# Designing a minibinder against a citrus kinase domain

A methionine lies at the center of this binding site, with hydrophobic helical surface on one side and a glutamate and several arginines on the other. The target is a serine-threonine/tyrosine-protein kinase catalytic domain-containing protein from Citrus, and the sequence shown may be a single domain of it.

Target sequence: MTGDVYSFGILLLEMFTRRRPTDNMFNDGLTLHGYAKMALPQKVMEIVDPSLLLDHENERIRIEECLVAVVRTGVFCSMESPSERIQMTDVVAKLCAAREIFTGRSI

Starting minibinder, 63 residues: MPDEHIEKFKNRLKEDFGLDDEKAEELAEATGTIFIPLMGGLPYEEAKEKFESIAEDILERYQ

The two are predicted to dock like this:
């Protein structure tokens, strides 16, 4: 299942950044994983698809915390060393926690 | 009334990642709950359709 978690990690990163792993910007050793990892945590808002941010000024801090959690999860799924990757059950827990940050009402 | 767009994502998670029904439901619901409202500039119904389209496009490329 370790390989499955890697693919899910790349899915999360692509979904929220709208950058394909094959994007032309990913060259000379730069990957979508590395791009996201280097942004954590302070530069996450710079790599997230800007269209995702347009209507949420009043909740910017909660949204940023949520997106950091999502991107971090994607990075932990896609670590180059399989032994460093989290498990799919951890992914579920981390995404549920990110949802709770986002909604503030998941209890 | 489960959202059909989230339900389709859940089913793909079961098929492509081997998740059981409960885990796939939790993951799909959590992902959709975050992603769909963040698609600013779209009515909510269009955002749900876009979520499904984006998820399907990505999942097909990882087959």
């Amino acid at each position: 299942m370790t390989g499955d978690v890697y693919s899910f990690g790349i899915l999360l990163l692509e979904m929220f950044t709208r950058r394909r792993p094959t994007d032309n910007m990913f060259n000379d050793g730069l990957t979508l994983h590395g791009y996201a990892k280097m942004a954590l945590p302070q530069k996450v808002m710079e790599i997230v698809d800007p269209s995702l941010l347009l209507d949420h000024e009043n909740e910017r801090i909660r949204i940023e915390e949520c997106l950091v959690a999502v991107v971090r999860t994607g990075v932990f799924c896609s670590m180059e060393s399989p032994s460093e990757r989290i498990q799919m059950t951890d992914v579920v827990a981390k995404l549920c926690a990110a949802r709770e940050i986002f909604t503030g009402r998941s209890i | 009334m489960p959202d059909e767009h989230i339900e389709k994502f859940k089913n793909r998670l079961k098929e492509d990642f081997g998740l059981d029904d409960e885990k796939a439901e939790e993951l799909a619901e959590a992902t959709g709950t975050i992603f769909i409202p963040l698609m600013g500039g779209l009515p909510y119904e269009e955002a749900k359709e876009k979520f499904e389209s984006i998820a399907e496009d990505i999942l097909e490329r990882y087959q």

The binder has three helices. Helix 1 rests on target Phe8 and Leu11, helix 2 follows a largely hydrophobic stretch including target Phe16, Leu52, Val92 and Phe102, and helix 3 meets the central methionine, Met15, and its charged neighbors. All structures and binding outcomes here are computational predictions, with no experimental measurement behind them.

## Trial 1: p.Ile54Phe/p.Arg61Trp

Problem: Say we put p.Ile54Phe/p.Arg61Trp into the binder. Is the prediction a gain, a loss, or no real change in binding?

Solution: A loss. In helix 3, position 54 shifts from target Arg18 to Glu14 and Met15. Binder Trp61 lies against target Pro21 and Thr22, but the salt bridges from binder Arg61 to target Glu14 and binder Asp57 to target Arg20 disappear. Aromatic packing may not repay the lost charge pairing. The starting design stays.

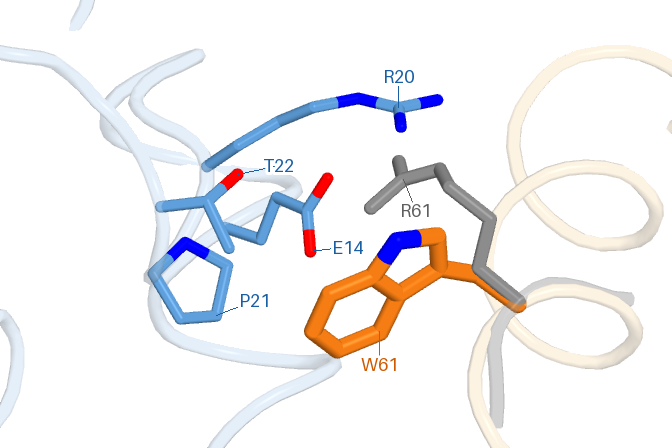
The p.Arg61Trp substitution near target Glu14, Arg20, Pro21 and Thr22, with the old side chain gray, the new one orange and target residues blue. Here and below, any dashes link polar atoms that lie close in one sampled model; the text follows the consensus of the predictions, so the two can differ.

## Trial 2: p.Thr33Ile

Problem: Good or bad for predicted binding: p.Thr33Ile?

Solution: Neither. Both side chains rest on target Arg99 from helix 2, so the more hydrophobic one finds no new partner, while binder Phe35 loses touch with target Leu52. Threonine stays.

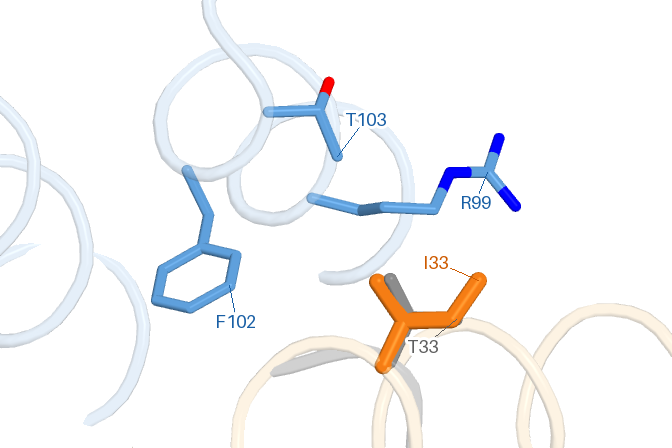
The p.Thr33Ile substitution beside target Arg99, Phe102 and Thr103.

## Trial 3: p.Tyr62Arg

Problem: Rate p.Tyr62Arg as positive, negative, or null for predicted affinity.

Solution: Null, most likely. At the end of helix 3, tyrosine touches target Ile10 and Pro21 and hydrogen-bonds to Glu14. Arginine instead packs and hydrogen-bonds with target Ser7, apparently an even trade, and is not adopted.

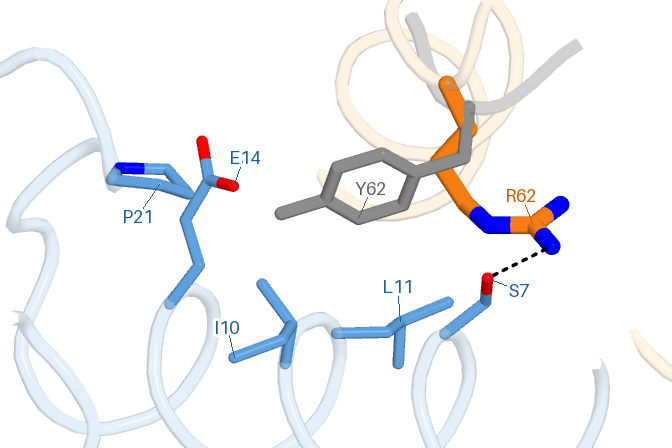
The p.Tyr62Arg substitution with target Ser7, Ile10, Glu14 and Pro21.

## Trial 4: p.Met39Leu/p.Gly40Ala

Problem: How does p.Met39Leu/p.Gly40Ala look for binding?

Solution: Unremarkable, with predicted binding about unchanged. At the end of helix 2, leucine only grazes target Leu52, much as methionine does. In the following loop, alanine adds contact with target Leu54 to no evident benefit. Neither is kept.

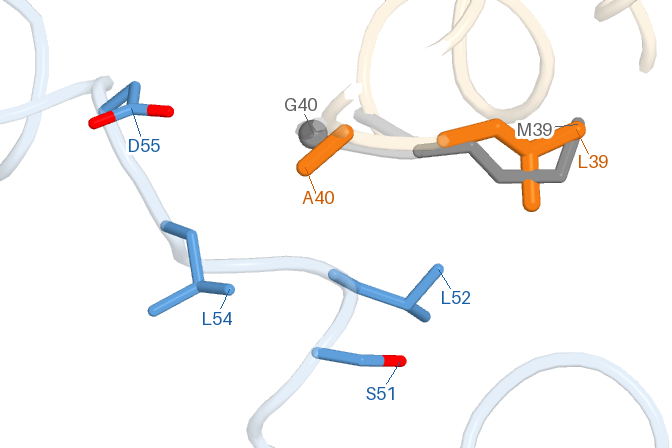
The p.Met39Leu/p.Gly40Ala pair near target Ser51, Leu52, Leu54 and Asp55.

## Trial 5: p.Phe35Met/p.Pro37Glu

Problem: Does the p.Phe35Met/p.Pro37Glu variant lose affinity for the target?

Solution: No, it is predicted to gain affinity. In helix 2, methionine keeps phenylalanine's partners, target Met15, Phe16 and Leu52. Glutamate preserves the backbone hydrogen bond to target His56 and the contact with Phe102, and also reaches Thr103. Packing shifts elsewhere too, with binder Phe9 now meeting target Met15.

A flexible methionine may fit better, or removing proline may relax the helix, but the effects cannot be separated. Both substitutions carry forward.

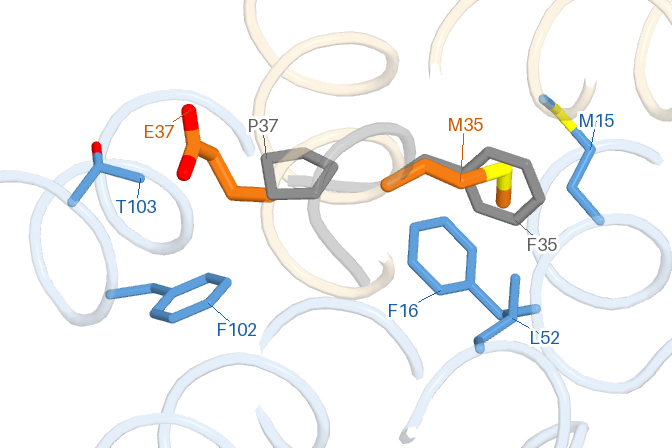
The p.Phe35Met/p.Pro37Glu pair with target Met15, Phe16, Leu52, Phe102 and Thr103.

## Trial 6: p.Leu38Lys/p.Arg61Gln

Problem: Does p.Leu38Lys/p.Arg61Gln bring about stronger binding than the best design so far?

Solution: No, predicted binding weakens sharply. Binder Leu38, in helix 2, nestles among target Phe16, Leu52, Ile63, Leu67 and Phe102. Lysine loses target Phe16, Leu67 and the backbone hydrogen bond to His56. In helix 3, glutamine removes a like charge near target Arg20 but makes little contact. Placing a charge in a hydrophobic pocket is a plausible cost, though it is not tested alone. Both are discarded.

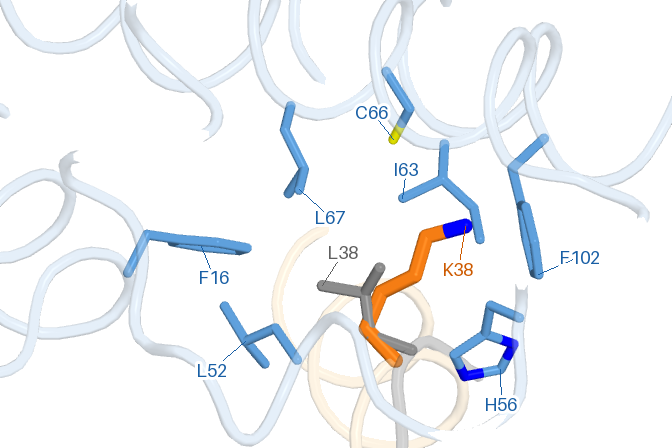
The p.Leu38Lys substitution among target Phe16, Leu52, His56, Ile63, Leu67 and Phe102.

## Trial 7: p.Leu42Ile

Problem: Say we introduce p.Leu42Ile. Gain, loss, or no real change in computed binding?

Solution: No real change. This loop residue's contact with target Leu54 becomes glancing, which suggests it contributes little. Leucine remains.

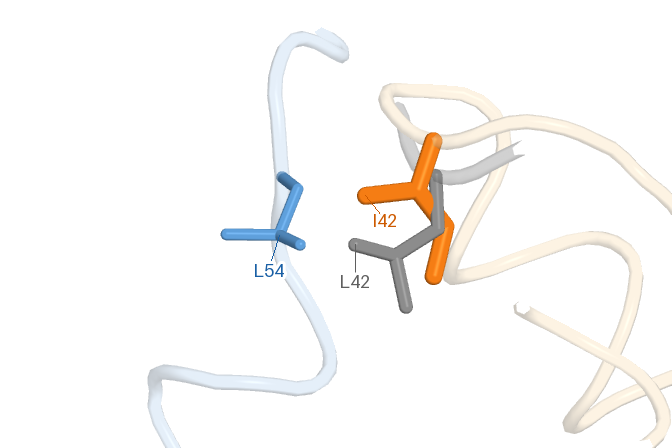
The p.Leu42Ile substitution beside target Leu54.

## Trial 8: p.Ala30Lys/p.Arg61Lys

Problem: Good or bad for modelled binding: p.Ala30Lys/p.Arg61Lys?

Solution: Very bad. Binder Lys30 still meets target Leu95 and Cys96, but farther along helix 2, Ile34 loses target Cys66 and Ala98, and binder Leu38 loses target Phe102. Binder Lys61 has no lasting contact, whereas arginine sits near target Arg20. A long side chain at position 30 may pry the helix away, although either substitution could contribute. Neither is kept.

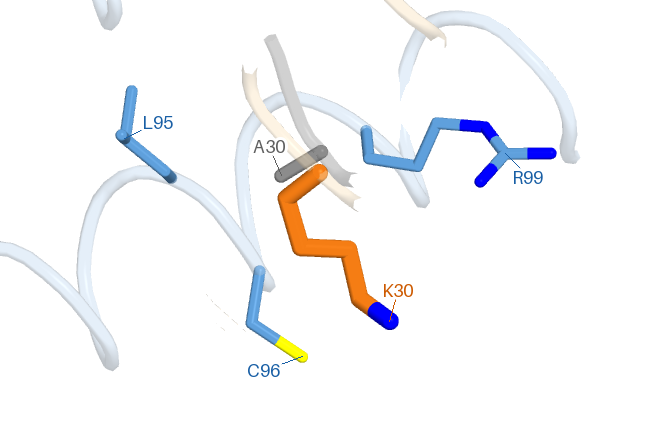
The p.Ala30Lys substitution against target Leu95, Cys96 and Arg99.

## Trial 9: p.Leu27Ile/p.Glu37Leu

Problem: Rate p.Leu27Ile/p.Glu37Leu as positive, negative, or null for expected affinity.

Solution: Null, most likely. In helix 2, position 27 gives up target Met88 but retains Phe8, Val91 and Val92. Binder position 37 gives up target Thr103 but retains Phe102 and the hydrogen bond to His56, which uses the backbone and so needs no particular side chain. The pair is not adopted.

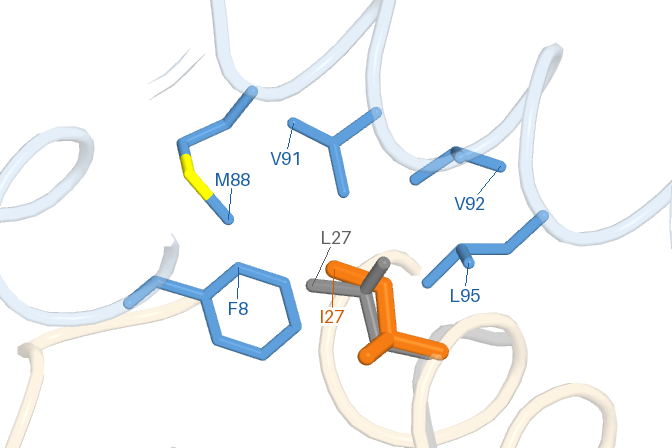
The p.Leu27Ile substitution among target Phe8, Met88, Val91 and Val92.

## Trial 10: p.Leu19Lys/p.Ala30Leu

Problem: How does p.Leu19Lys/p.Ala30Leu look for binding?

Solution: Poor; predicted binding deteriorates greatly. In the binder's first loop, lysine abandons leucine's contact with target Met88. Binder Leu30 adds target Val92 to Leu95 and Cys96, yet binder Ile34 again slips off target Cys66 and Ala98. This recurrence suggests that bulk at position 30 displaces helix 2, though the loop substitution may share the blame. Both are dropped.

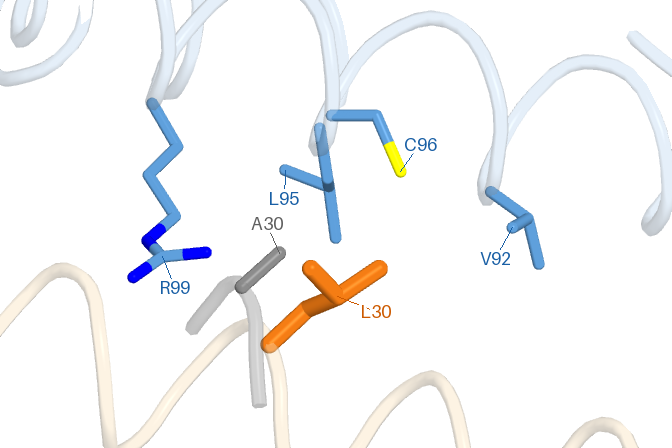
The p.Ala30Leu substitution against target Val92, Leu95, Cys96 and Arg99.

## Trial 11: p.Ile58His

Problem: Does the p.Ile58His variant lose affinity for the target?

Solution: No, its computed affinity rises. Isoleucine, in helix 3, simply leans on target Leu11, Glu14 and Met15. Histidine packs against target Glu14, Met15 and Arg18 and hydrogen-bonds to both charged residues, while binder Asp57 gains a salt bridge with target Arg18.

A polar ring seems to suit this border between hydrophobic and charged surface, since it can pack and hydrogen-bond at once. The substitution carries forward.

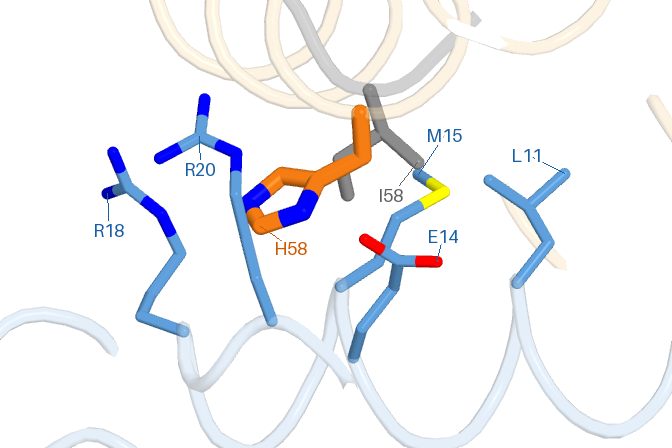
The p.Ile58His substitution with target Leu11, Glu14, Met15 and Arg18.

## Trial 12: p.Met35Tyr/p.Lys50Glu

Problem: Does p.Met35Tyr/p.Lys50Glu bind more strongly than the best design so far?

Solution: No, modelled binding is much weaker. Tyrosine in helix 2 keeps target Met15 and Phe16 but loses Leu52. Glutamate in helix 3 trades a hydrogen bond to target Ser51 for a salt bridge with Arg18, and helix 1 contacts shift as well. The tyrosine hydroxyl may be unwelcome where phenylalanine and methionine both fit, but its effect is not isolated. Neither is kept.

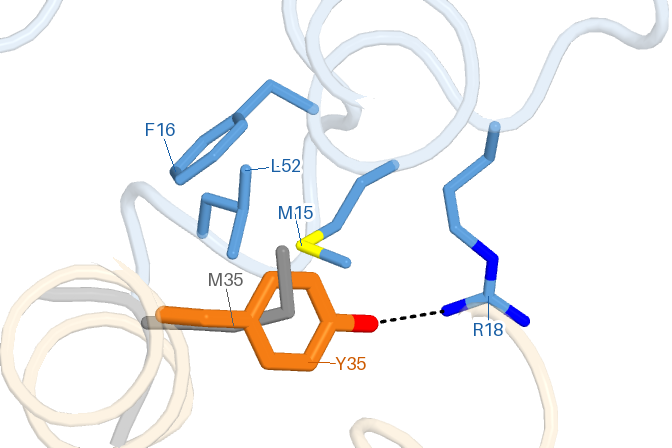
The p.Met35Tyr substitution near target Met15, Phe16, Arg18 and Leu52.

## Trial 13: p.Leu27Ile/p.Phe51Tyr

Problem: Say we build in p.Leu27Ile/p.Phe51Tyr. Gain, loss, or no real change in predicted binding?

Solution: A large loss. Binder Ile27 exchanges target Met88 and Val91 for Leu95. In helix 3, Tyr51 only skims target Met15, on which phenylalanine rests, and target Arg18 loses its bonds to binder Asp57 and His58. Since p.Leu27Ile is tolerated in trial 9, suspicion falls on the added hydroxyl, although the backgrounds differ. The pair is discarded.

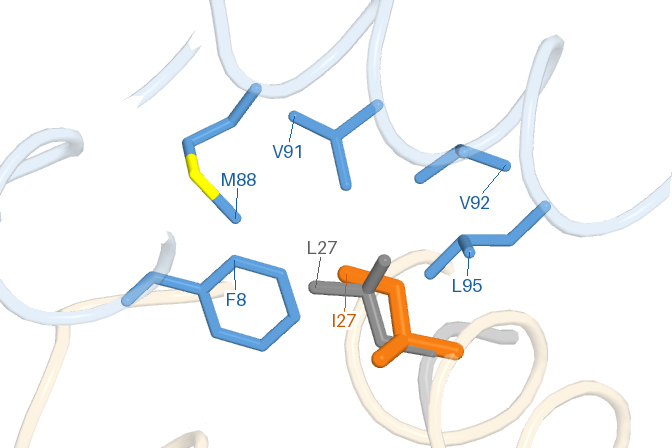
The p.Leu27Ile substitution with target Phe8, Met88, Val91, Val92 and Leu95.

## Trial 14: p.Ala30Ser/p.Ile34Asn

Problem: Good or bad for expected binding: p.Ala30Ser/p.Ile34Asn?

Solution: Very bad. In helix 2, alanine ordinarily meets target Leu95 and Cys96, and isoleucine sits among target Phe16, Cys66, Val70, Ala98 and Arg99. The variant cannot be placed reliably, so its contacts are unknown. Polar groups would presumably shed water here without finding good partners. Neither is kept.

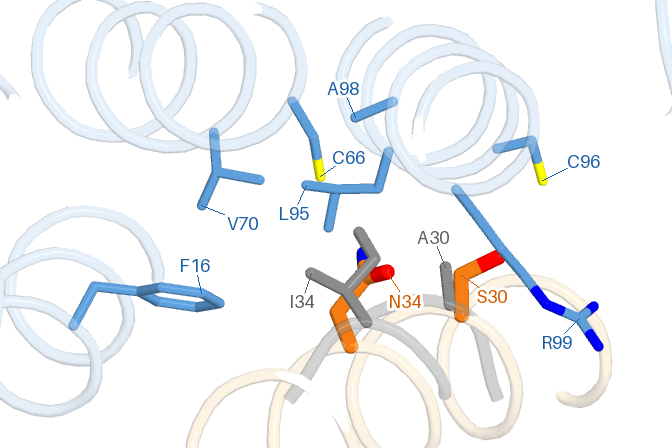
The p.Ala30Ser/p.Ile34Asn pair with target Phe16, Cys66, Val70, Leu95, Cys96 and Ala98.

## Trial 15: p.Thr31Ile

Problem: Rate p.Thr31Ile as positive, negative, or null for computed affinity.

Solution: Negative, most likely. Threonine in helix 2 only brushes the target, whereas isoleucine presses on target Phe8, Leu12, Phe16 and Leu95. However, binder Ala30 loses target Cys96, and binder Phe51 loses target Met15. Filling this space may push neighbors off the surface, so threonine stays.

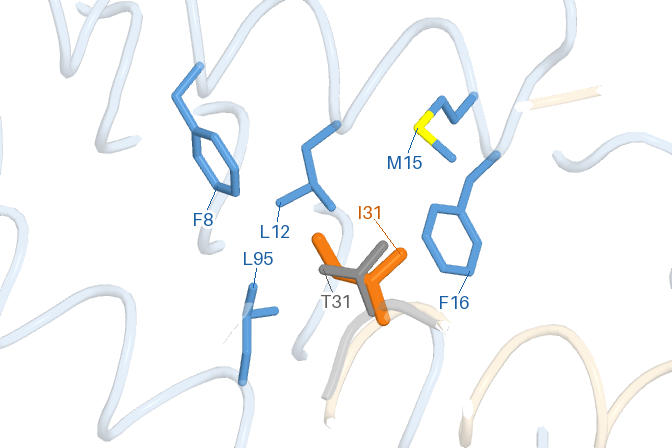
The p.Thr31Ile substitution among target Phe8, Leu12, Met15, Phe16 and Leu95.

## Trial 16: p.Glu26Asp

Problem: How does p.Glu26Asp look for binding?

Solution: Unremarkable, with modelled binding much the same. The shorter side chain in helix 2 preserves both the charge and the contact with target Val92. Glutamate is retained.

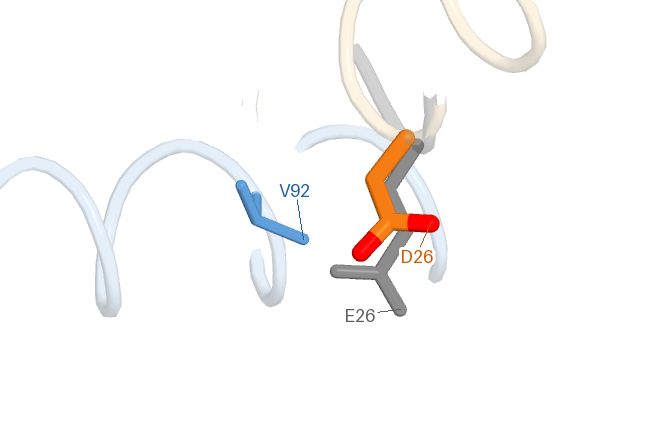
The p.Glu26Asp substitution beside target Val92.

## Trial 17: p.Met39Leu/p.Gly41Ala

Problem: Does the p.Met39Leu/p.Gly41Ala variant lose affinity for the target?

Solution: No, it gains predicted affinity. Leucine maintains methionine's contact with target Leu52, while the loop alanine settles against target Asp55, which glycine hardly reaches. Binder Thr31 also gains target Phe16, and binder Ala55 gains target Met15.

Because p.Met39Leu brings no gain in trial 4, the alanine may be responsible, perhaps by stiffening the loop, but neither is tested alone. Both carry forward.

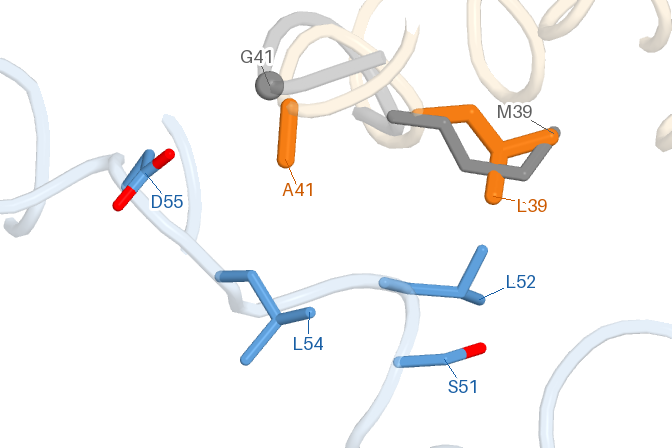
The p.Met39Leu/p.Gly41Ala pair near target Ser51, Leu52, Leu54 and Asp55.

## Trial 18: p.Phe51Trp

Problem: Does p.Phe51Trp bring about stronger binding than the best design so far?

Solution: No, computed binding falls steeply. Tryptophan still touches target Met15, but binder Ala55 loses that residue, and binder Asp57 loses its salt bridge with target Arg18. As with tyrosine, a side chain larger than phenylalanine appears to disturb the seating of helix 3. Phenylalanine stays.

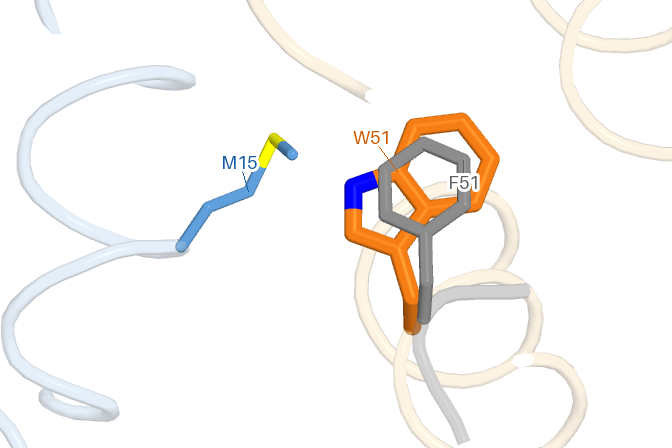
The p.Phe51Trp substitution beside target Met15.

## Trial 19: p.Leu13Asn/p.Glu29Gln

Problem: Say we make p.Leu13Asn/p.Glu29Gln. Gain, loss, or no real change in expected binding?

Solution: A large loss. Beforehand, the helix 1 leucine covers target Phe8, and the helix 2 glutamate scarcely reaches target Arg99. The variant yields no dependable bound structure, so new contacts cannot explain the result. Losing leucine could harm the interface or the binder's own fold, though glutamine may also contribute. Both are dropped.

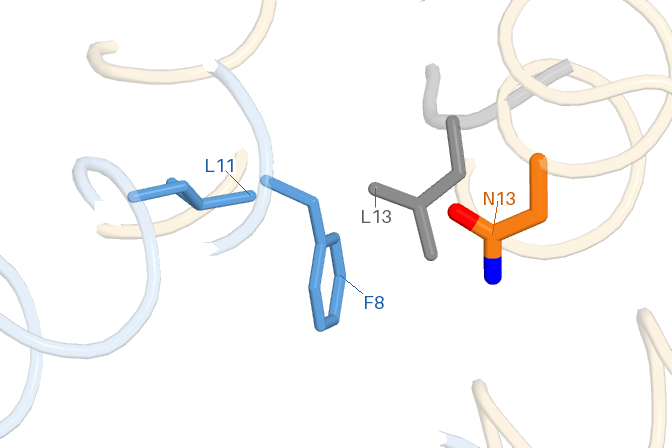
The p.Leu13Asn substitution near target Phe8 and Leu11.

## The final design

The overall best comes from trial 17 and carries p.Phe35Met/p.Pro37Glu/p.Met39Leu/p.Gly41Ala/p.Ile58His. It is predicted to bind far better than the starting design, with a confidently modelled interface.

Final sequence: MPDEHIEKFKNRLKEDFGLDDEKAEELAEATGTIMIELLGALPYEEAKEKFESIAEDHLERYQ

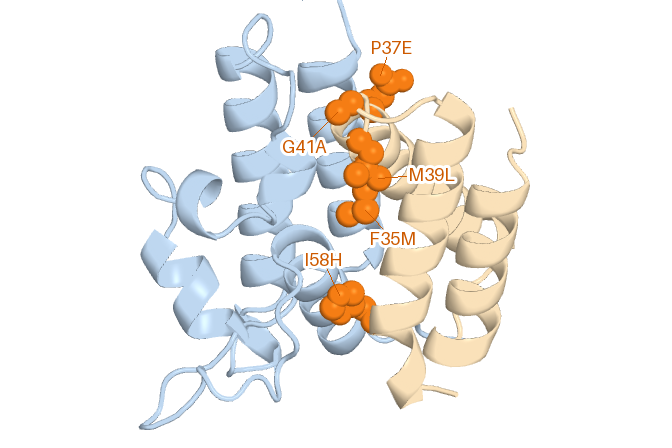
The whole final complex, with the target pale blue, the binder pale orange and side chains that differ from the start as orange spheres.

## What this target wants from a binder

The predictions favor a hydrophobic face on helix 2. Binder Ile34, Met35 and Leu38 surround target Phe16, binder Leu27 covers target Phe8 and Val92, and binder Leu13 and Leu19 extend the patch over target Phe8 and Met88. Variants with polar or charged residues at positions 13, 19, 34 or 38 fare much worse, although each carries a second substitution.

Fit appears to matter as much as hydrophobicity. The models favor small residues at binder positions 30 and 31, and phenylalanine over larger rings at 51, against target Met15. Extra bulk at these positions tends to cost neighboring contacts.

At the charged rim, the predictions favor binder His58, hydrogen-bonded to target Glu14 and Arg18 and supported by binder Asp57. This is the only gain traced to a single substitution. Binder Met35 with Glu37, and Leu39 with Ala41, are favored as pairs, while positions 26, 33, 42 and 62 accept the replacements tried without benefit. The changes to avoid are those that bury charge, overfill the close-packed center or give up the rim's polar bonds.